# Designing a minibinder against a Phytophthora Crinkler protein

The target is Crinkler (CRN) from Phytophthora megakarya, possibly a single domain of it: MLKFYCLMAGKNGLLFSVDINKKQMVEDLQNATKDKWSNTLTGVDACELEIQLTKKGDEWRLSIIEHAALQLGEAEIPDNEKIPLTDPSALIEGVLTVAKMPDPPPGQIHLLVVIRQLQRKW

The starting minibinder is: SPFSKEELDEAYEALDEIKEGIYGALAAAVKKRKRSGLSGPKWQKLQMIALDILIVIDEMKEAVDDAKQN

The predicted pose of the binder on its target:
Amino acid sequence: MLKFYCLMAGKNGLLFSVDINKKQMVEDLQNATKDKWSNTLTGVDACELEIQLTKKGDEWRLSIIEHAALQLGEAEIPDNEKIPLTDPSALIEGVLTVAKMPDPPPGQIHLLVVIRQLQRKW
Amino acid sequence: SPFSKEELDEAYEALDEIKEGIYGALAAAVKKRKRSGLSGPKWQKLQMIALDILIVIDEMKEAVDDAKQN
């Protein structure tokens, strides 16, 4: 069992955690996120949630201090430090192995969740 | 819900104000840590506790939104 600390990106900046088995899929992270924030995510399907690893070198990118700086507008995360998980059927253990990431340590923010429709023009 | 929509909106905003205060406090602690040389284990524990508090605040915000829908 792994515990991921997650940030839902956007002006709300919601923080949460998800307990997930490494034999579960990325789709299970998407579903757990939607279930946790069903009122905030009204009109957004779980499949519209893009999960991104935050990676810096061989380590998880975000400390809570770096998160505070992002929220205060004092920093940005470079695009090369965000790895989108594009295959919903990929196993969590496979994702960590491919990305060469350790199991998520406590006290950090491991995942960003982005609503995919915010990346489109209507 | 025993609360009006306006009262729930005020509660949500107050929770966001508390979060903003916590971010400010963390930024101030970083500046003091650099000057004082405070080291890893106590600092890491403070960060873990701050993260848990922020998570609880955001859970309260979802509960407020749930009350507005029901």

All structures and effects on binding described here are a model's predictions, not measurements.

1. What does Tyr23Arg + Asp58Asn, one substitution in each binder helix, do to the starting design? The modelled interaction gets weaker. Tyr23 lies against target His67, Ala68, Gln71 and Leu72 and hydrogen-bonds to His67, whereas arginine makes only a hydrogen bond to Gln71. Asn58 keeps the aspartate's contacts with target Leu14 and Leu15, so losing the broad aromatic face is the likelier cause. The start remains the working design.

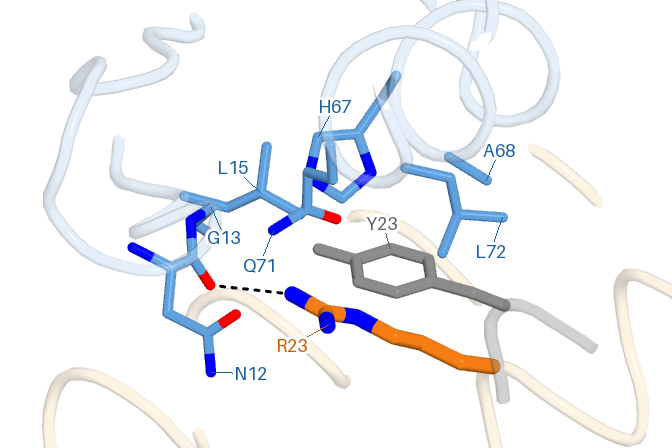
Tyr23Arg near target His67, Ala68, Gln71 and Leu72, with the old side chain in gray, the new one in orange and target residues in blue. Throughout, dashed lines are the polar contacts of just the one model drawn; the text goes by what most predictions agree on, which may be fewer bonds.

2. How does Met48Ile + Asp66Lys, both in the second helix, compare? Predicted binding is about the same. Isoleucine covers target Pro106 and Gly107 as methionine does, while Lys66 trades a hydrogen bond to target Asn39 for a glancing contact. The pair is not kept.

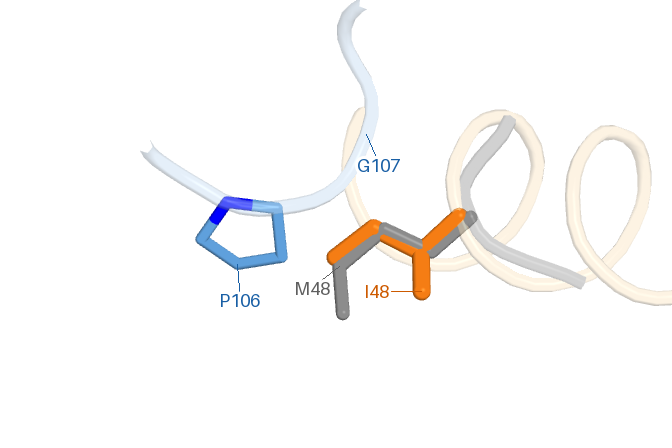
Met48Ile beside target Pro106 and Gly107.

3. What about Tyr12Leu, early in the first helix? This variant is a poorer predicted binder. The tyrosine only brushes target Asn12, and leucine makes no lasting contact. Farther away, binder Glu62 loses hydrogen bonds to the backbone of target Ser38 and Asn39. The small local change does not readily explain the result.

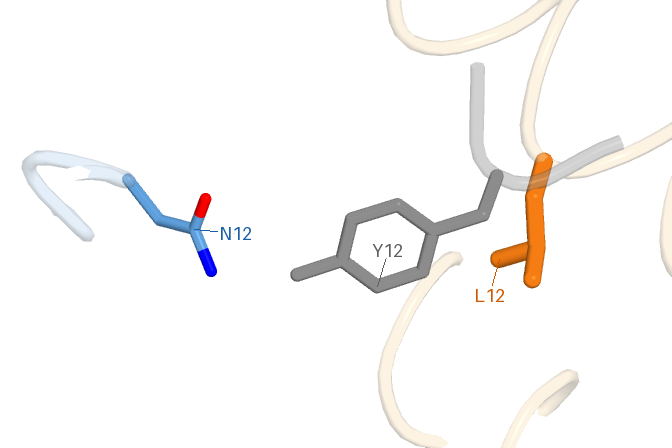
Binder Tyr12Leu near target Asn12.

4. What happens with Asp58Glu + Glu62Leu, a turn apart in the second helix? The calculation disfavors the pair and can no longer place the binder reliably. Asp58 normally hydrogen-bonds to the backbone of target Leu15, and Glu62 to target Ser38, Asn39 and Thr40. Leucine's side chain cannot form such bonds, and glutamate may be too long at 58. Either could be responsible.

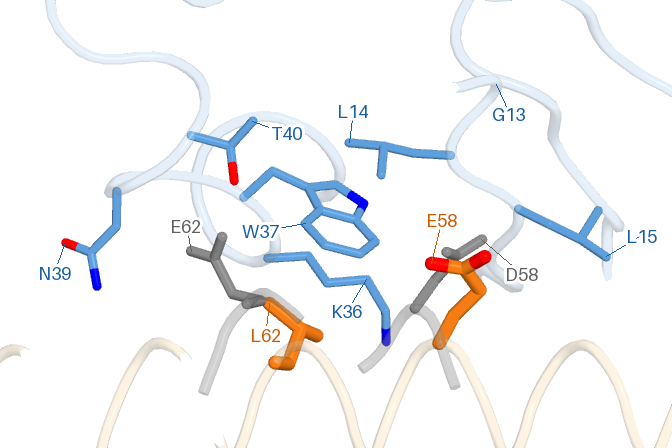
Asp58Glu + Glu62Leu with target Leu14, Leu15, Trp37, Asn39 and Thr40.

5. How does Leu26Ala + Met48Leu, one in each helix, fare? It is computed to be unfavorable. Leu26 rests against target Ile65 and Ala68, but the short alanine hardly reaches Ile65. Since Leu48 preserves the contacts with target Pro106 and Gly107, the lost hydrophobic bulk at 26 probably matters more.

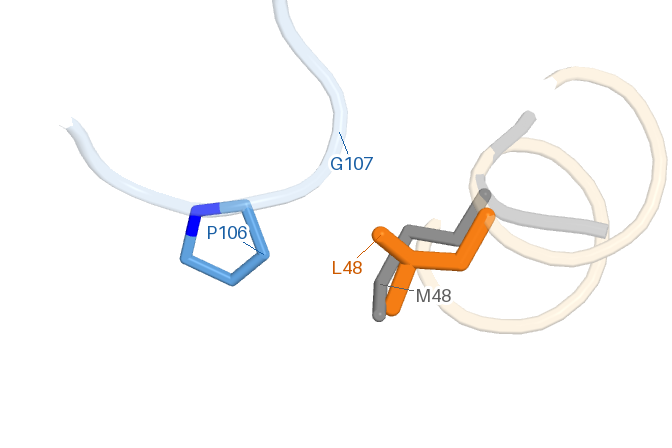
Met48Leu beside target Pro106 and Gly107.

6. What is the effect of Ala50Gly + Met60Leu in the second helix? The result is a poorer predicted binder. Neither position holds a contact with the target before or after, though binder Leu26 shifts from target Ile65 to Ile64. Glycine tends to destabilize helices, so the cost may lie in the binder's own fold.

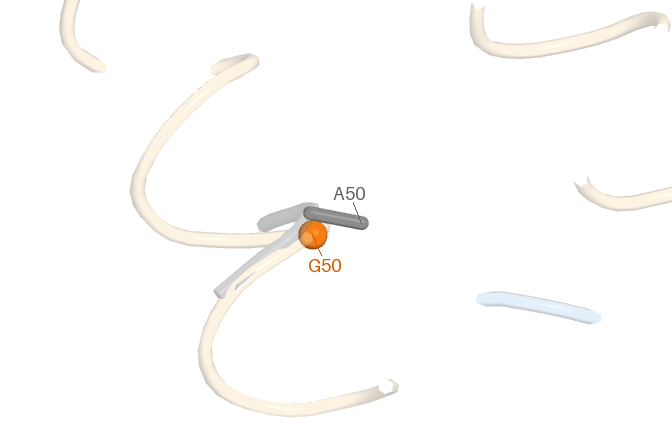
Ala50Gly, with no target residue close enough to be drawn.

7. What comes of Val30Tyr + Gln47Ile, in the first and second helices respectively? The modelled interaction is essentially unchanged. Tyrosine meets target Ile65 as valine does, while Ile47 keeps target Ile64 but lets go of Ile65. The larger ring and the more hydrophobic side chain reach no new partner, and neither is carried forward.

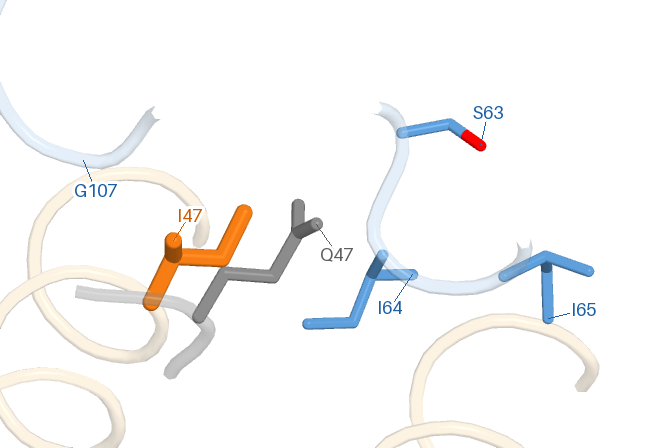
Gln47Ile beside target Ile64 and Ile65.

8. And Gln44Lys + Gln69Met, at opposite ends of the second helix? The calculation has no real preference. Lys44 gains a faint contact with target Pro106, and Met69 skims target Asn39 just as glutamine does. Both positions are peripheral here, and the working design stays as it is.

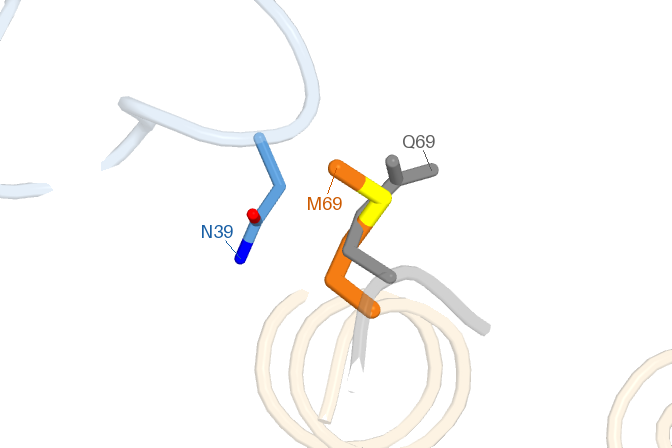
Gln69Met near target Asn39.

9. What does Lys19Gln do in the middle of the first helix? It is disfavored by the calculation, and the binder's placement becomes uncertain. Lys19 donates a hydrogen bond to the backbone of target Gly13. Glutamine is also a donor, but it is shorter and uncharged, which suggests that this target loop needs lysine's reach or charge.

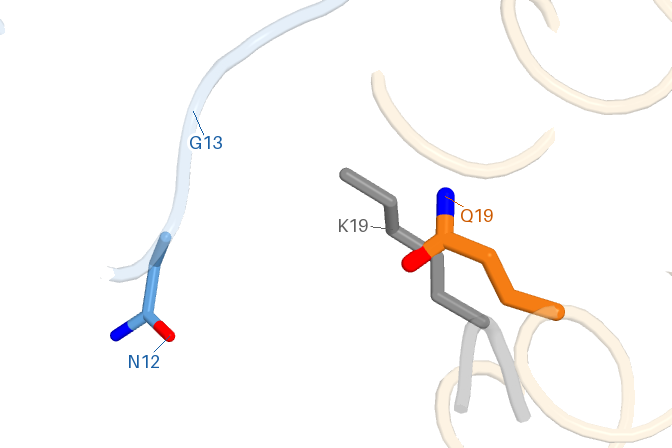
Lys19Gln near target Asn12 and Gly13.

10. How does Met48Ile + Lys61Phe, both in the second helix, turn out? The modelled interaction weakens. Ile48 now touches target Pro106 but not Gly107, and phenylalanine gives up lysine's light contacts with target Asn12 and Leu14. Met48Ile was part of a neutral pair in variant 2, so suspicion falls mainly on position 61.

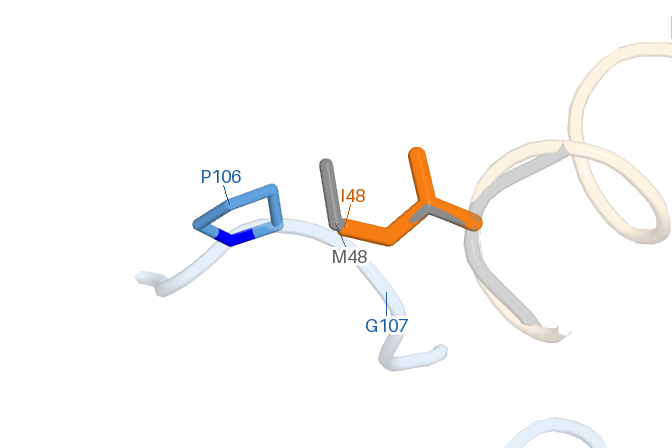
Met48Ile with target Pro106 and Gly107.

11. What follows from Asp16Asn + Ala27Ile in the first helix? This variant is a better predicted binder and becomes the working design. Ala27 only grazes target Leu72, whereas isoleucine settles against target Ala68 and Ala69, whose small side chains leave room for a branched neighbor. Asn16 adds a light contact with target Asn12 where aspartate had none. The extra hydrophobic contact is a plausible cause, though the two substitutions are not tested apart.

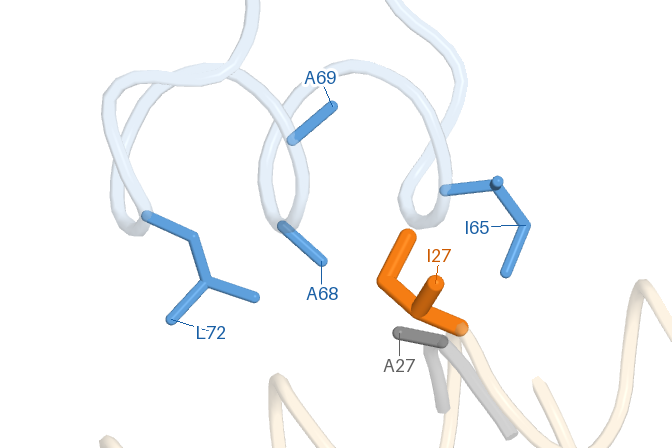
Ala27Ile with target Ile65, Ala68, Ala69 and Leu72.

12. What about Leu54Lys, midway along the second helix? It is computed to be strongly unfavorable, with no dependable placement of the binder. Leu54 sits against target Leu15 and Ile64. Lysine would put a charge between these hydrophobic side chains, and the cost of shedding its surrounding water probably explains the drop.

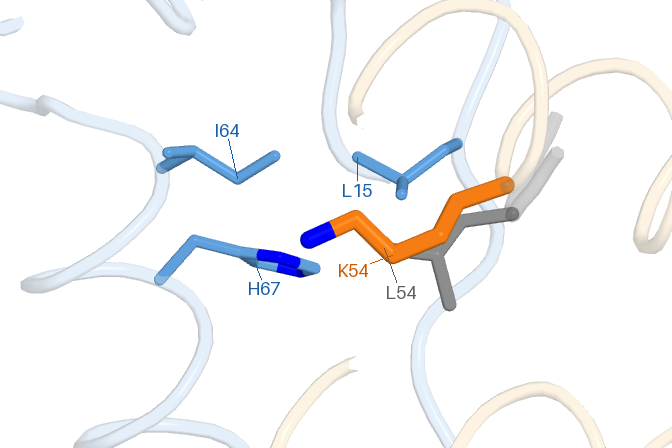
Leu54Lys near target Leu15, Ile64 and His67.

13. How does Tyr23Phe + Lys61Gln, one in each helix, compare? It is a much poorer predicted binder, and its position on the target is unresolved. Phenylalanine keeps the ring but lacks the hydroxyl for a hydrogen bond to target His67. Glutamine removes a positive charge beside target Asn12 and Leu14. This pair cannot tell us which change matters more.

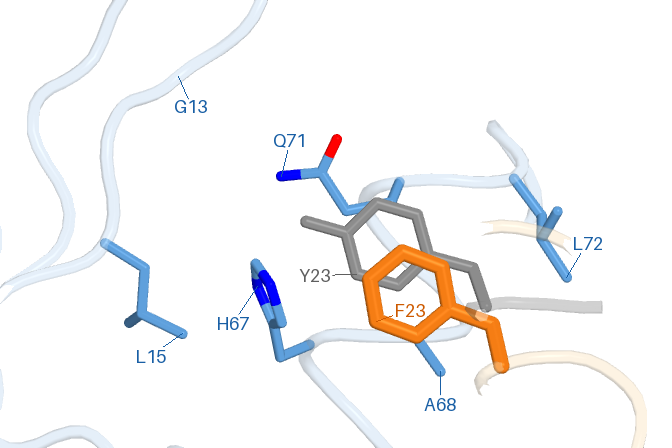
Tyr23Phe with target His67, Ala68, Gln71 and Leu72.

14. What happens with Lys19Ser + Asp52Phe, in the first and second helices? The calculation disfavors the pair. Serine loses the hydrogen bond to target Gly13, presumably because it is too short, and Phe52 loses aspartate's marginal contact with target Tyr5. The result agrees with variant 9 in pointing to lysine at 19.

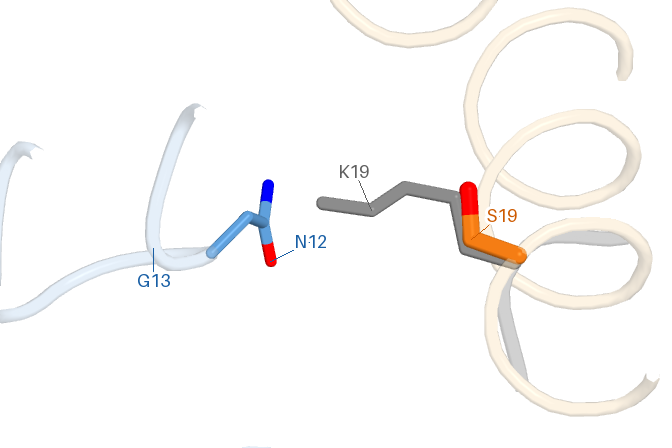
Lys19Ser near target Asn12 and Gly13.

15. What does Lys61Gln + Gln69Asn do, late in the second helix? The modelled interaction gets much weaker. Gln61 has no stable target partner, and the shorter Asn69 loosens glutamine's contact with target Asn39. Binder Lys19 also loses its hydrogen bond to target Gly13, and binder Glu62 its bonds to Asn39. The effect seems to spread well beyond the substituted positions.

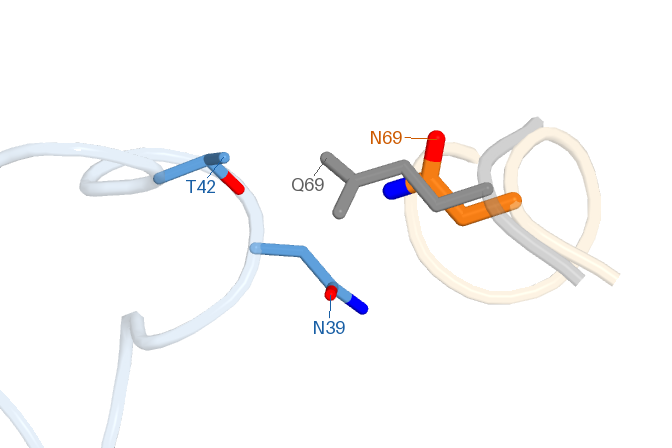
Gln69Asn near target Asn39 and Thr42.

16. How does Gly24Lys + Asp66Lys, one in each helix, fare? The calculation favors it, and it becomes the working design. Lys24 lies along target Leu72, which glycine scarcely reaches, and Lys66 rests against target Asn39 in place of aspartate's hydrogen bond. Lysine's long hydrocarbon stem suits such contacts, and it also favors a helix more than glycine does. Asp66Lys brought no gain alongside Met48Ile, so position 24 may contribute more, although neither is tested alone.

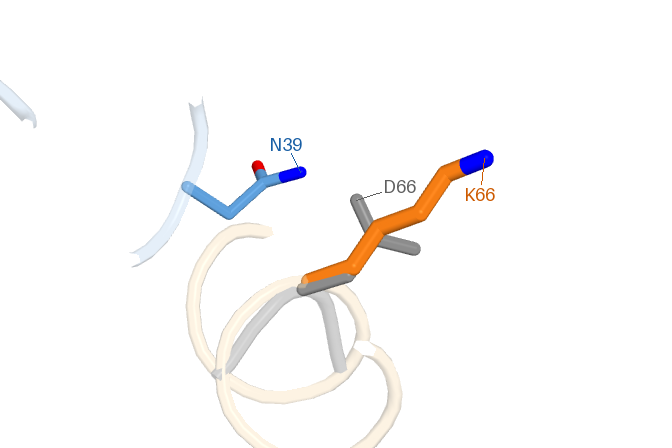
Asp66Lys beside target Asn39.

17. What comes of Lys34Pro + Asp58Asn, late in the first helix and within the second? This variant is a far poorer predicted binder. Position 34 stays clear of the target, and Asn58 retains its contacts with target Leu14 and Leu15, so these contacts explain little. Proline may distort the helix. However, Asp58Asn also appears in the disfavored variant 1, so the lost charge could matter too.

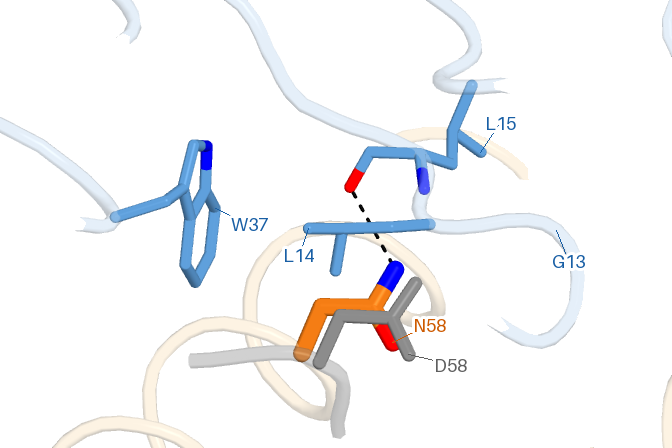
Asp58Asn with target Gly13, Leu14, Leu15 and Trp37.

18. And Lys61Gln + Gln69Lys in the second helix? The pair is strongly disfavored by the calculation. In the working design, Gln69 hydrogen-bonds to target Thr42 and the backbone of Asn39, while Lys69 merely leans on Asn39. Gln61 loses lysine's contact with target Leu14, and binder Lys19 again parts from target Gly13. Every variant containing Lys61Gln shows a large predicted loss, which implicates that substitution without isolating it.

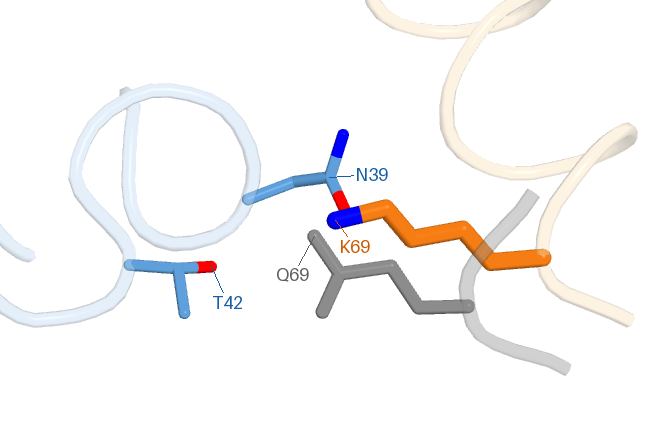
Gln69Lys near target Asn39 and Thr42.

19. What is the effect of binder Asp65Ile, near the end of the second helix? The modelled interaction gets stronger, and the substitution is kept. Isoleucine maintains the contact with target Asn39 but gives up the hydrogen bond to Thr40, while binder Glu59 gains close contact with target Lys36. Removing a negative charge near binder Glu62, or one that is partly buried, may be worth more than the lost bond.

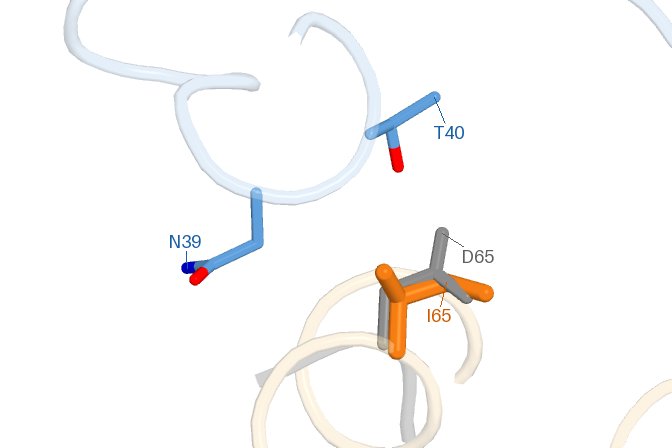
Binder Asp65Ile beside target Asn39 and Thr40.

The best design is variant 19, which carries Asp16Asn + Gly24Lys + Ala27Ile + Asp65Ile + Asp66Lys. It is a far better predicted binder than the start, and its interface is modelled with confidence. Its sequence is: SPFSKEELDEAYEALNEIKEGIYKALIAAVKKRKRSGLSGPKWQKLQMIALDILIVIDEMKEAVIKAKQN

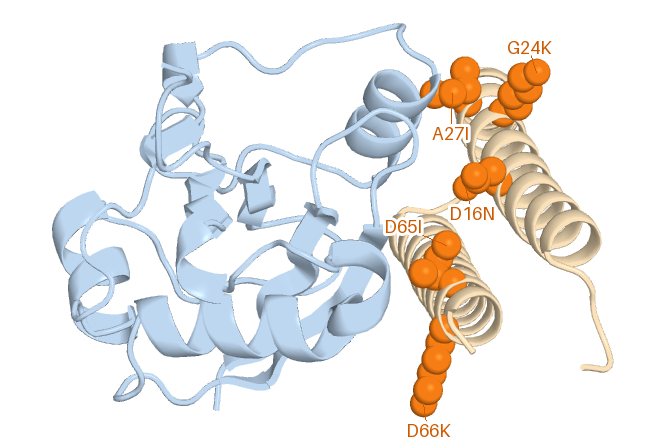
The final complex, with the target in pale blue, the binder in pale orange and the side chains that differ from the start as orange spheres.

What does this target want from a binder? The predictions favor a hydrophobic center, with binder Leu51, Leu54 and Ile55 covering target Tyr5, Leu15, Phe16 and Ile64. Beside it, the target surface from Ile65 to Leu72 takes binder Tyr23, Leu26, Val30 and Trp43. Larger side chains at 24 and 27, lysine and isoleucine, extend that coverage in the favored designs.

Around this center, the predictions favor specific polar partners. Binder Lys19, Asp58 and Lys61 hydrogen-bond to the backbone of target Gly13, Leu15 and Asn12, respectively. Binder Glu59 forms a salt bridge with target Lys36, Glu62 bonds to target Ser38, Asn39 and Thr40, and Gln69 reaches target Asn39 and Thr42. At binder position 65, isoleucine is preferred to aspartate.

The calculations argue most directly against a charge at binder position 54, glutamine at 19 and leucine at 12. Evidence from paired substitutions also advises against replacing Tyr23, Asp58, Lys61 or Glu62, shrinking Leu26, or introducing glycine or proline into the helices.